Engineer: What surface does this minibinder cover on its target, an N-acetyltransferase family protein from Corticibacter populi?

Analyst: It lies along the exposed edge of a target strand and over the neighboring helix. The structures and binding effects here are all computed, not measured.

Engineer: The target sequence is MIPCNAEAHGDAVLEIFNDAIANTTASYDERLHTEESIRRWFDAKQGAGCPVIAAIDTTSGELLGFAAYGPFRTQSGYRLTVEHSVYVHQRQRGKGLGRALLQRLLELARAQGLHLMVGVIDMANQPSIALHAQLGFSHAGTLRQAGAKFGRWLDVGFFQYLLDQDEAPRPAPANP

The starting binder, our first template, is MKRRKIELVVPITLKNDKSGERLHVQLIINFYMNEDGEVEDLDEKSEKEIERLRELRRRLERR

The two are predicted to dock like this:
């Protein structure tokens, strides 16, 4: 269960998420979400201690977009590395909201003591590449044809942002 | 130019690395976005919320 945003905006979250699946390469999923699968997605973020943030127009109450990060990989050596996802309502794209959401994710990840944020981007998506560069992400590498969607191969770029300058990783938490 | 006030609802978890102790915090952050897509300064309440988060992390880590 997530904070009240997901429960209050479940239909809007579903609309935004499924538009990204059906019409963009912001998600590499090919199966649409249901109310149940969306709830599981939120539950997984909460279980990992990672936020899902929702952007709401205060005048209309409309959900404009949402964003999150979660574990980059499951092995404990990756515990300080997260991968982000940013989803903006189709009518709100191109208006700076994606940048605003990603900036907030970087601040939150830093506040959580995380070390590295990863963006995984379709290399054909030049606006997203430019946005990440403007925010200070570096291109770390490209896996050619690592993704597939819309009947074509996708070259998948990995972009990184180091959230601190620590010379050594913080130790793993003491025994739970 | 017409601008929009946007609210972010932010649940976040802070953790003491030594003890494993966790603190769950929910922040409400507001900002304005103009018609050109530029984010204007956070309002004063939101700036205080972010500073509170930083202080809570420092206090948790000192324990």
């Amino acid at each position: 269960m997530i904070p009240c945003n997901a429960e209050a905006h479940g239909d809007a979250v579903l609309e935004i998420f499924n538009d990204a699946i059906a019409n963009t390469t912001a998600s590499y999923d090919e199966r649409l979400h249901t109310e149940e699968s969306i709830r599981r997605w939120f539950d997984a973020k909460q279980g990992a201690g990672c936020p899902v943030i929702a952007a709401i127009d205060t005048t209309s109450g409309e959900l404009l977009g949402f964003a999150a990060y979660g574990p980059f990989r499951t092995q404990s050596g990756y515990r300080l590395t997260v991968e982000h996802s940013v989803y903006v309502h189709q009518r709100q794209r191109g208006k700076g909201l994606g940048r605003a959401l990603l900036q907030r994710l970087l601040e939150l990840a830093r506040a959580q003591g995380l070390h590295l944020m990863v963006g995984v981007i379709d290399m054909a998506n030049q606006p997203s590449i430019a946005l990440h560069a403007q925010l200070g992400f570096s291109h770390a590498g490209t896996l050619r044809q690592a993704g597939a969607k819309f009947g074509r191969w996708l070259d998948v770029g990995f972009f990184q942002y180091l959230l601190d300058q620590d010379e050594a990783p913080r130790p793993a938490p003491a025994n739970p | 130019m017409k601008r929009r006030k946007i609210e972010l609802v932010v649940p976040i978890t802070l953790k003491n690395d030594k003890s494993g102790e966790r603190l769950h915090v929910q922040l409400i952050i507001n900002f304005y976005m103009n018609e050109d897509g530029e984010v204007e300064d956070l309002d004063e309440k939101s700036e205080k919320e972010i500073e509170r988060l930083r202080e809570l992390r420092r206090r948790l880590e000192r324990r």

How do they meet?

Analyst: The binder's first strand pairs with the target backbone at A54, I56 and T58. Binder I6, L8, V10 and I12 rest against target side chains, including I53, A55, R104 and L108. The binder's other strands and its helix meet the target helix, around A100 and A111.

Engineer: The first step changes the binder by K5A and K18M. What happens?

Analyst: The predicted effect is neutral, so the template stays. In the first strand, A5 gives up lysine's packing on target T58 but keeps the backbone hydrogen bonds, which need no particular side chain. Loop position 18 only grazes target A174 either way.

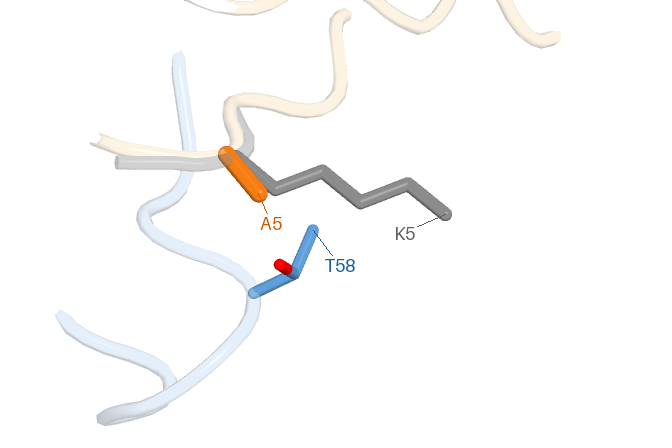
Binder K5A beside target T58, with the old side chain gray, the new one orange and target residues blue. Here and below, any dashes link polar atoms that lie close in one sampled model; a bond that most other predictions lack is treated as absent in the text.

Engineer: What about D17E with R57F?

Analyst: That is a predicted loss, and the binder has no reliable placement. In the template, loop residue D17 forms a salt bridge with target R170, while helix residue R57 hydrogen-bonds to the backbone of target R110 and A111. Phenylalanine cannot make those side-chain bonds, which may matter, but neither change is tested alone.

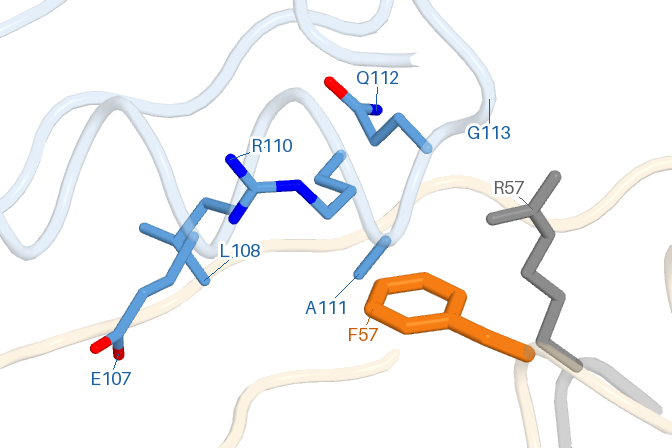
R57F laid onto the template's pose, near target R110, A111 and Q112.

Engineer: And I6N with E7R, both in the first strand?

Analyst: The calculation strongly disfavors them, and again yields no trustworthy pose. I6 packs against target A55 and L64, a nonpolar patch that probably suits asparagine poorly. E7 pairs with target I56 through its backbone, so that contact says little about reversing its charge.

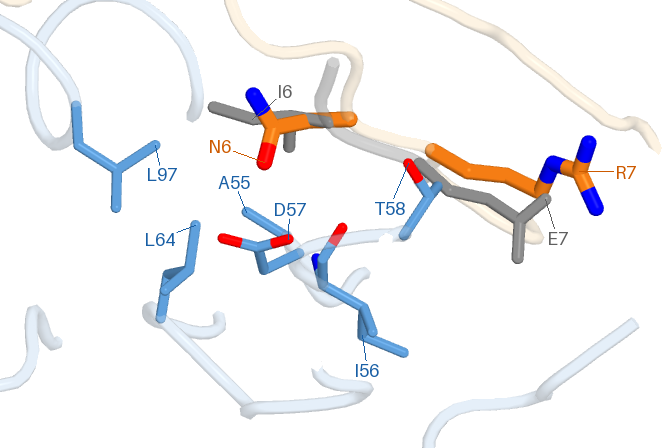
I6N and E7R near target A55, I56, D57 and L64.

Engineer: How do P11T and S46D fare?

Analyst: They bring no real predicted change, and are not kept. P11 only brushes target P51 and V52. Threonine has the backbone NH that proline lacks, and T11 extends the strand pairing to V52, though without a net benefit here. Position 46, in the binder helix, has no lasting target contact before or after.

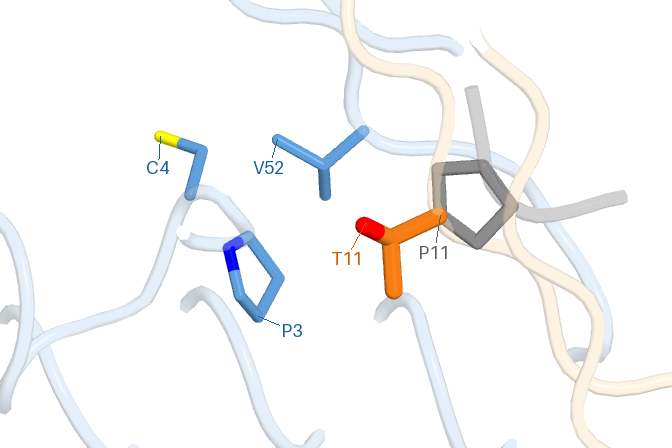
P11T beside target P3, C4 and V52.

Engineer: Suppose the changes are P11S and I12V.

Analyst: This pair gives a predicted gain and becomes the template. S11 pairs with target V52, and its backbone also hydrogen-bonds to target Q46. Where I12 packed on target L108 and Q112, the smaller V12 sits on C50 and P51. Since T11 also paired with V52, that bond alone seems insufficient; the shifted packing may contribute.

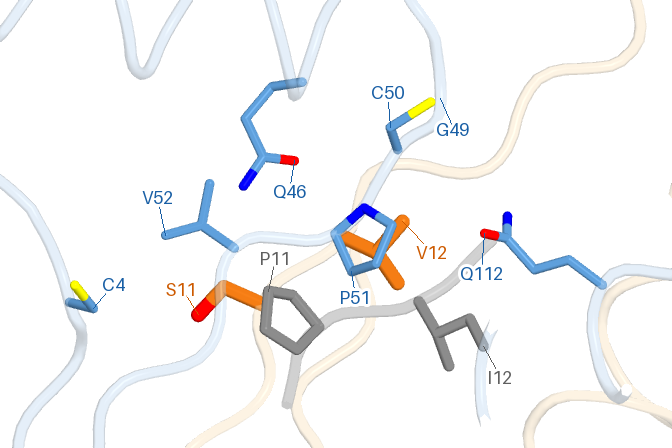
P11S and I12V among target Q46, C50, P51, V52 and Q112.

Engineer: On that template, what do T13Y and V39W do?

Analyst: A large predicted loss follows. Y13 packs on target Q46 but loses the hydrogen bonds T13 made to it. In the third strand, V39 touched target A100; W39 also reaches L97, packs on G96 and bonds to the backbone of K95 and G96. Meanwhile binder S11 loses its pairing with V52, so the added bulk may be displacing the first strand.

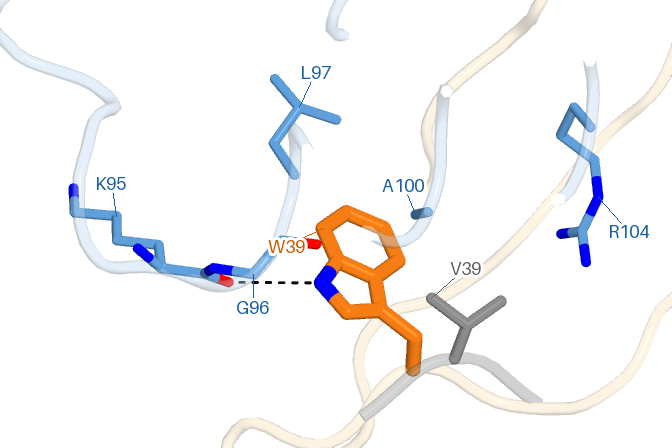
V39W against target K95, G96, L97 and A100.

Engineer: What comes of K5S and L8Y?

Analyst: Their predicted effect is strongly negative. S5 keeps the backbone bonds to target T58 and trades packing for another hydrogen bond. Y8 retains leucine's contacts with target I53, A55 and R104, and reaches L101, bonding to its backbone. Because position 5 tolerated alanine, I suspect tyrosine is too large or polar for this space between strand and helix.

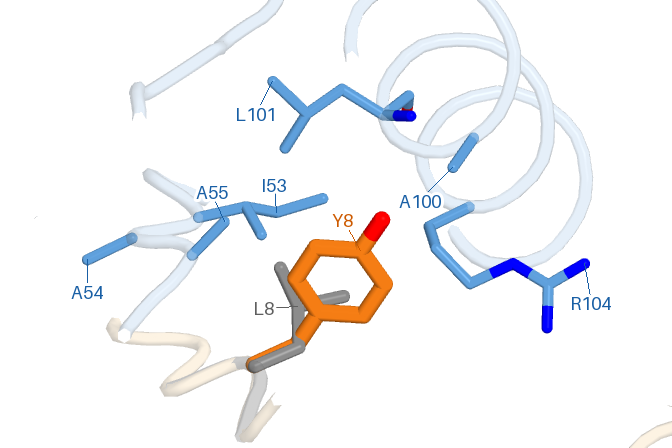
L8Y among target I53, A55, L101 and R104.

Engineer: How about V12I with L14V?

Analyst: The pair is heavily disfavored by the calculation. I12 keeps valine's packing on target C50 and P51 and adds Q112. Farther along the strand, L14 skimmed Q112, whereas V14 has no stable target contact. Such small differences do not explain a loss this large.

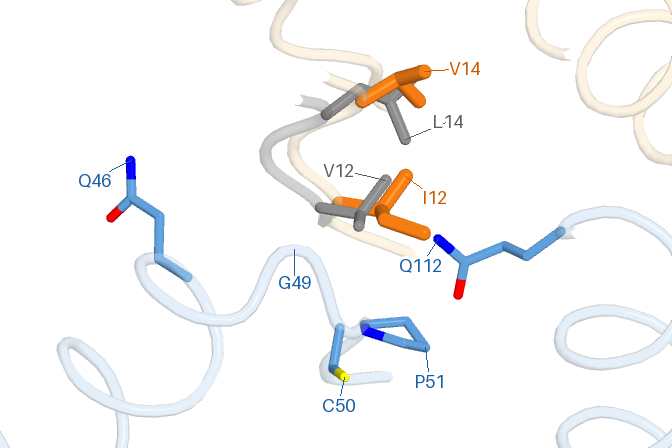
V12I and L14V near target C50, P51 and Q112.

Engineer: And V12I paired with R54E?

Analyst: This is a predicted loss too, though a smaller one. I12 spreads onto target G49 and Q112 as well as C50 and P51, while binder L8 loses contact with target I53. Helix position 54 packs on target A111 with either charge. The larger residue at 12 may nudge the strand, but the charge reversal could also matter.

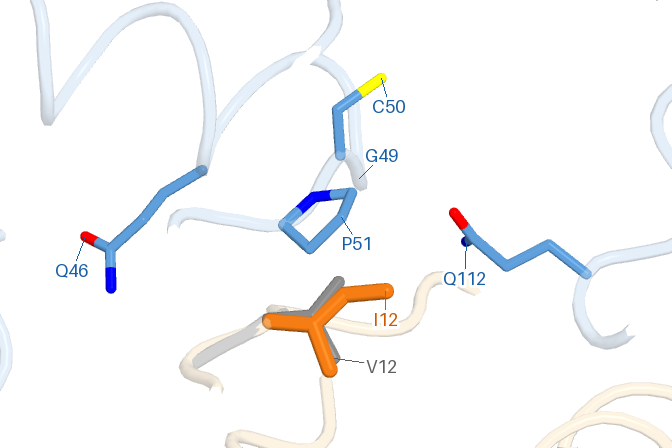
V12I beside target G49, C50, P51 and Q112.

Engineer: What does a step with D17E and I29F give?

Analyst: The calculation favors it, and both changes enter the template. I29, in the second strand, had no persistent target contact; F29 packs on target R104, whose long, flat-tipped side chain suits an aromatic ring. D17 only grazed target P173 and A174 in the outgoing template, and E17 has no firm contact in this model. The ring is the likelier contributor, though it is not isolated.

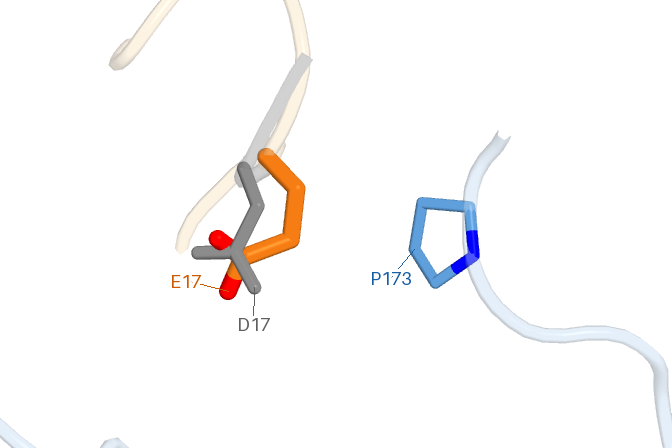
D17E near target P173.

Engineer: From there, what about R22M and L27A?

Analyst: They produce a large predicted loss, with no dependable pose. Both lie in the second strand, where R22 just brushes target Q46 and L27 target L108. Those contacts hardly account for it. Trimming leucine to alanine might weaken the binder's own core.

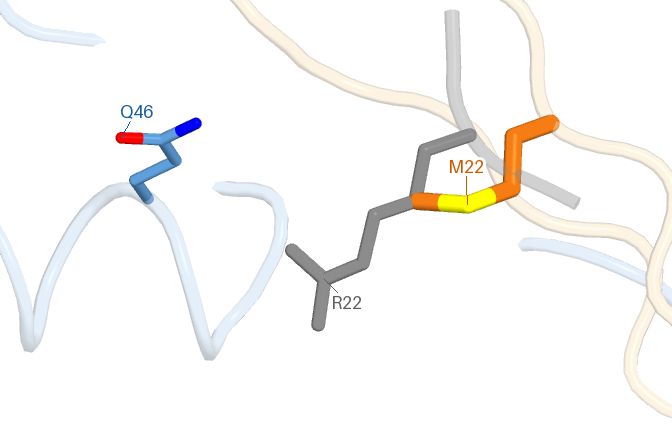
R22M near target Q46.

Engineer: How do K5R and V9I turn out?

Analyst: The predicted effect is positive, making this the new template. R5 keeps the backbone bonds to target T58 without lysine's packing. I9 preserves valine's pairing with target A54 and adds packing on I56. Isoleucine suits a strand as valine does, and its extra carbon plausibly helps, although the credit belongs to the pair.

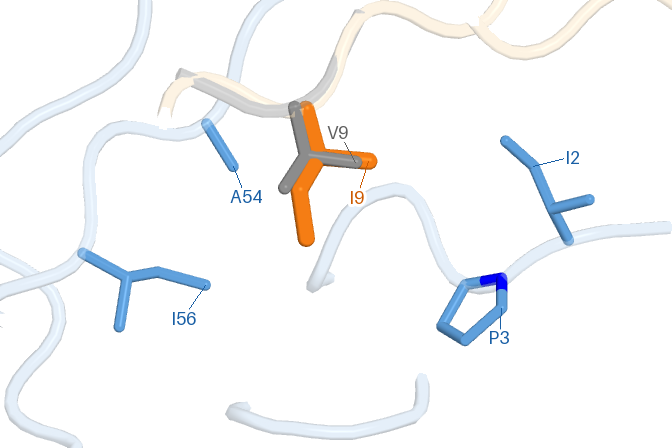
V9I beside target I2, P3, A54 and I56.

Engineer: What if we take L8H and F29Y?

Analyst: The calculation disfavors them sharply and cannot place the binder with confidence. L8 packs on target I53, A55 and R104, and F29 on R104 too. Both changes bring polar groups to that area. Histidine's result is consistent with tyrosine's at position 8, hinting at a preference for an aliphatic side chain there.

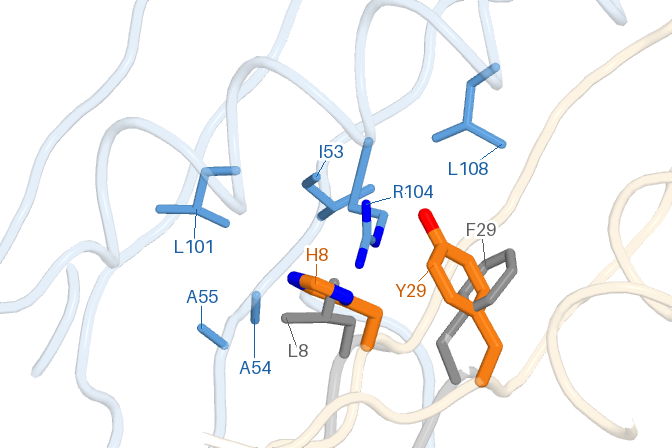
L8H and F29Y around target I53, A55, R104 and L108.

Engineer: And E7L with S11M?

Analyst: A predicted loss results. The backbone pairing survives at both positions, 7 with target I56 and 11 with target V52, but neither hydrophobic side chain gains packing. Binder I50, in the helix, loses contact with target L108. The changes may simply add greasy surface with nothing to cover it.

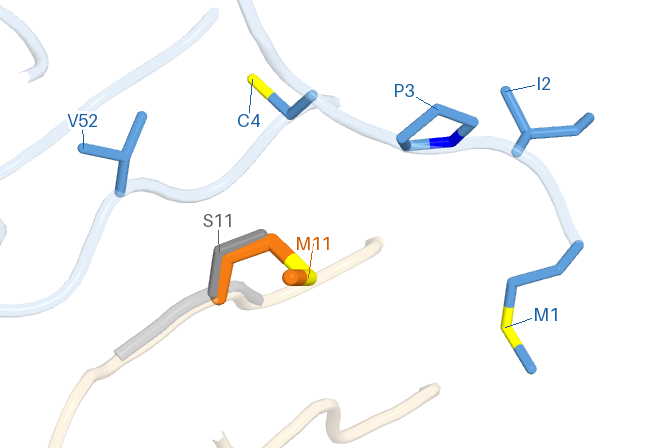
S11M near target P3, C4 and V52.

Engineer: What happens when V12I accompanies R57F?

Analyst: The predicted effect is very negative. I12 again adds target G49 and Q112 to valine's contacts. F57 still packs on Q112 but loses arginine's hydrogen bond to its backbone. Both changes have appeared in other losing pairs, so either could be responsible. Chemically, arginine suits the exposed carbonyls at the end of a target helix.

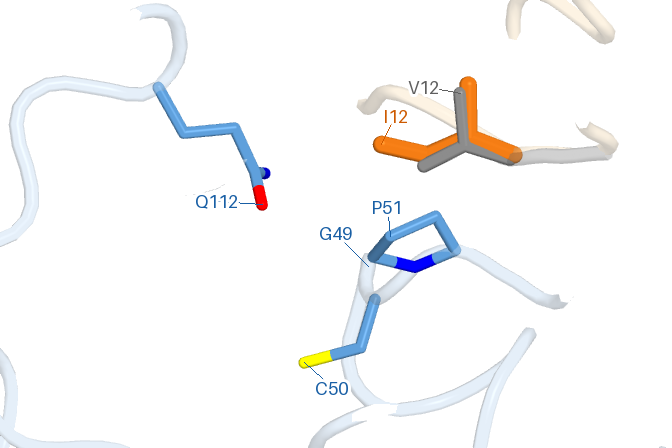
V12I against target G49, C50, P51 and Q112.

Engineer: How does the design respond to V12Y and T13L?

Analyst: With a large predicted loss. Y12 packs on target C50 and P51, and L13 on Q46, just as their predecessors did. However, binder I50 loses its packing on target E107 and L108. Extra bulk on the strand may be shifting the binder helix away.

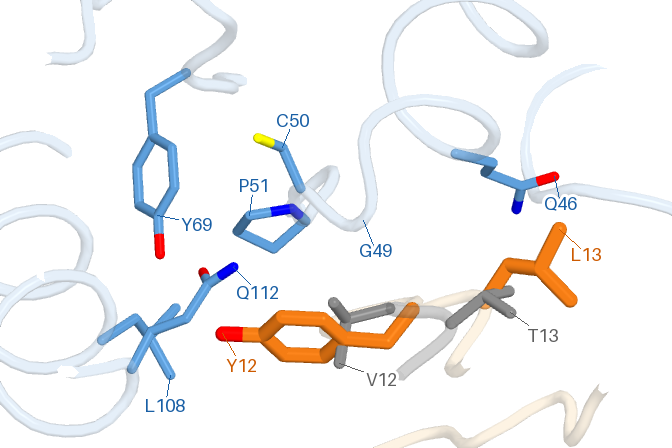
V12Y and T13L near target Q46, C50, P51 and Q112.

Engineer: What about Q26E and L53F?

Analyst: The calculation is essentially indifferent, and the template stands. Position 26, in the second strand, stays out of regular contact with the target. In the helix, L53 packs on target A111, and F53 extends to L108 and Q112. There appears to be room for a ring, but the wider contact brings the pair no advantage.

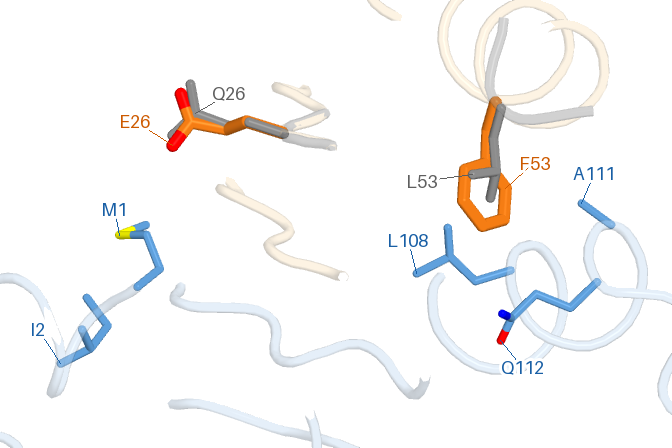
Q26E and L53F, with target M1, I2, L108, A111 and Q112.

Engineer: And H24P with D41W?

Analyst: Neither a gain nor a loss is predicted, so these are left out. P24 gives up histidine's faint contact with target Q46 in the second strand. Loop residue D41 had no consistent contact, while W41 packs on target R104. Binder F29 already covers that arginine, so another ring may add little.

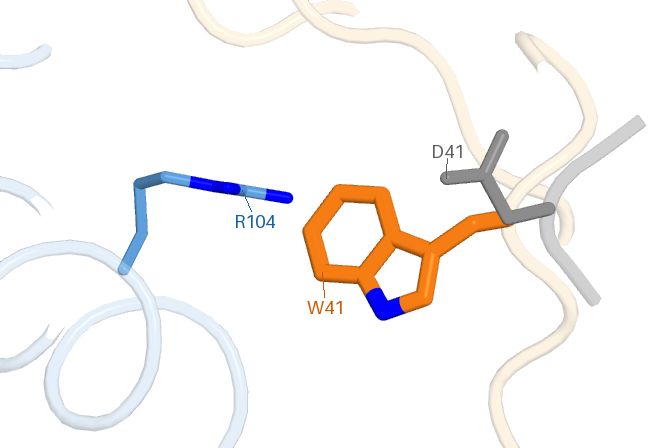
D41W beside target R104.

Engineer: What do F29Q and G37Y do?

Analyst: They are strongly disfavored by the calculation, leaving no credible pose. Glutamine removes the ring that lay on target R104. G37, in the third strand, lightly touches target K95 and G96, and tyrosine may not fit there or may disturb a backbone shape that needs glycine. The causes cannot be separated.

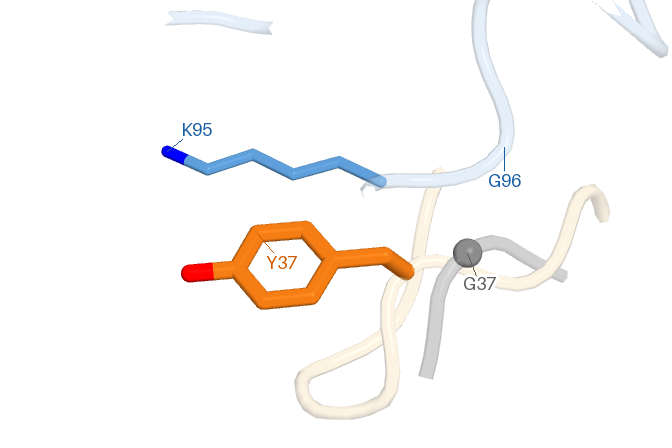
G37Y near target K95 and G96.

Engineer: Which design comes out best overall?

Analyst: The template carrying K5R, V9I, P11S, I12V, D17E and I29F. It shows a large predicted gain over the start, and its modelled interface is confident.

Its sequence is MKRRRIELIVSVTLKNEKSGERLHVQLIFNFYMNEDGEVEDLDEKSEKEIERLRELRRRLERR

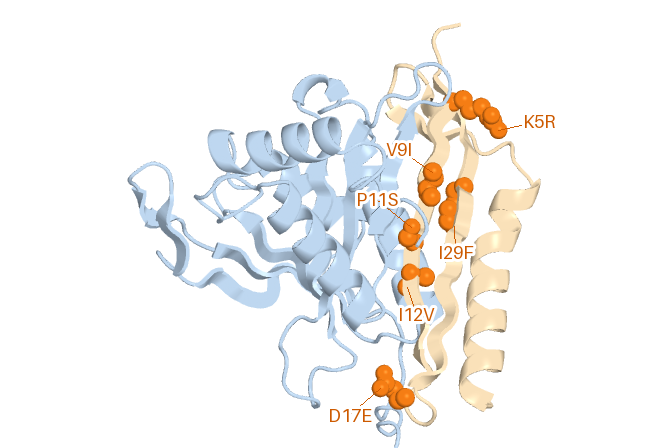
The final complex, with the target pale blue, the binder pale orange and side chains that differ from the start as orange spheres.

Engineer: So what does this target want from a binder?

Analyst: The predictions favor a strand whose positions 5, 7, 9 and 11 pair with target T58, I56, A54 and V52. Position 5 tolerates different side chains, while the best design has isoleucine at 9, packing on target I56, and small, polar serine at 11. On the strand's other face, they favor aliphatic residues of modest size: L8 and V10 against target I53 and the helix, and V12 on target C50 and P51.

Around that strand, the best design puts binder F29 on target R104, M33 on target G96 and L97, and I50 and L53 along the target helix. Binder R57 hydrogen-bonds to the backbone of target Q112.

The calculations disfavor pairs that put polar residues at binder positions 6, 8 or 29, enlarge V12 or T13, crowd large rings into 37 or 39, or replace R57 with phenylalanine. Since every change came with a partner, these preferences are inferences. Extra contacts often bring no predicted gain, so the better guide is a side chain that fits while preserving the strand pairing and the packing along the helix.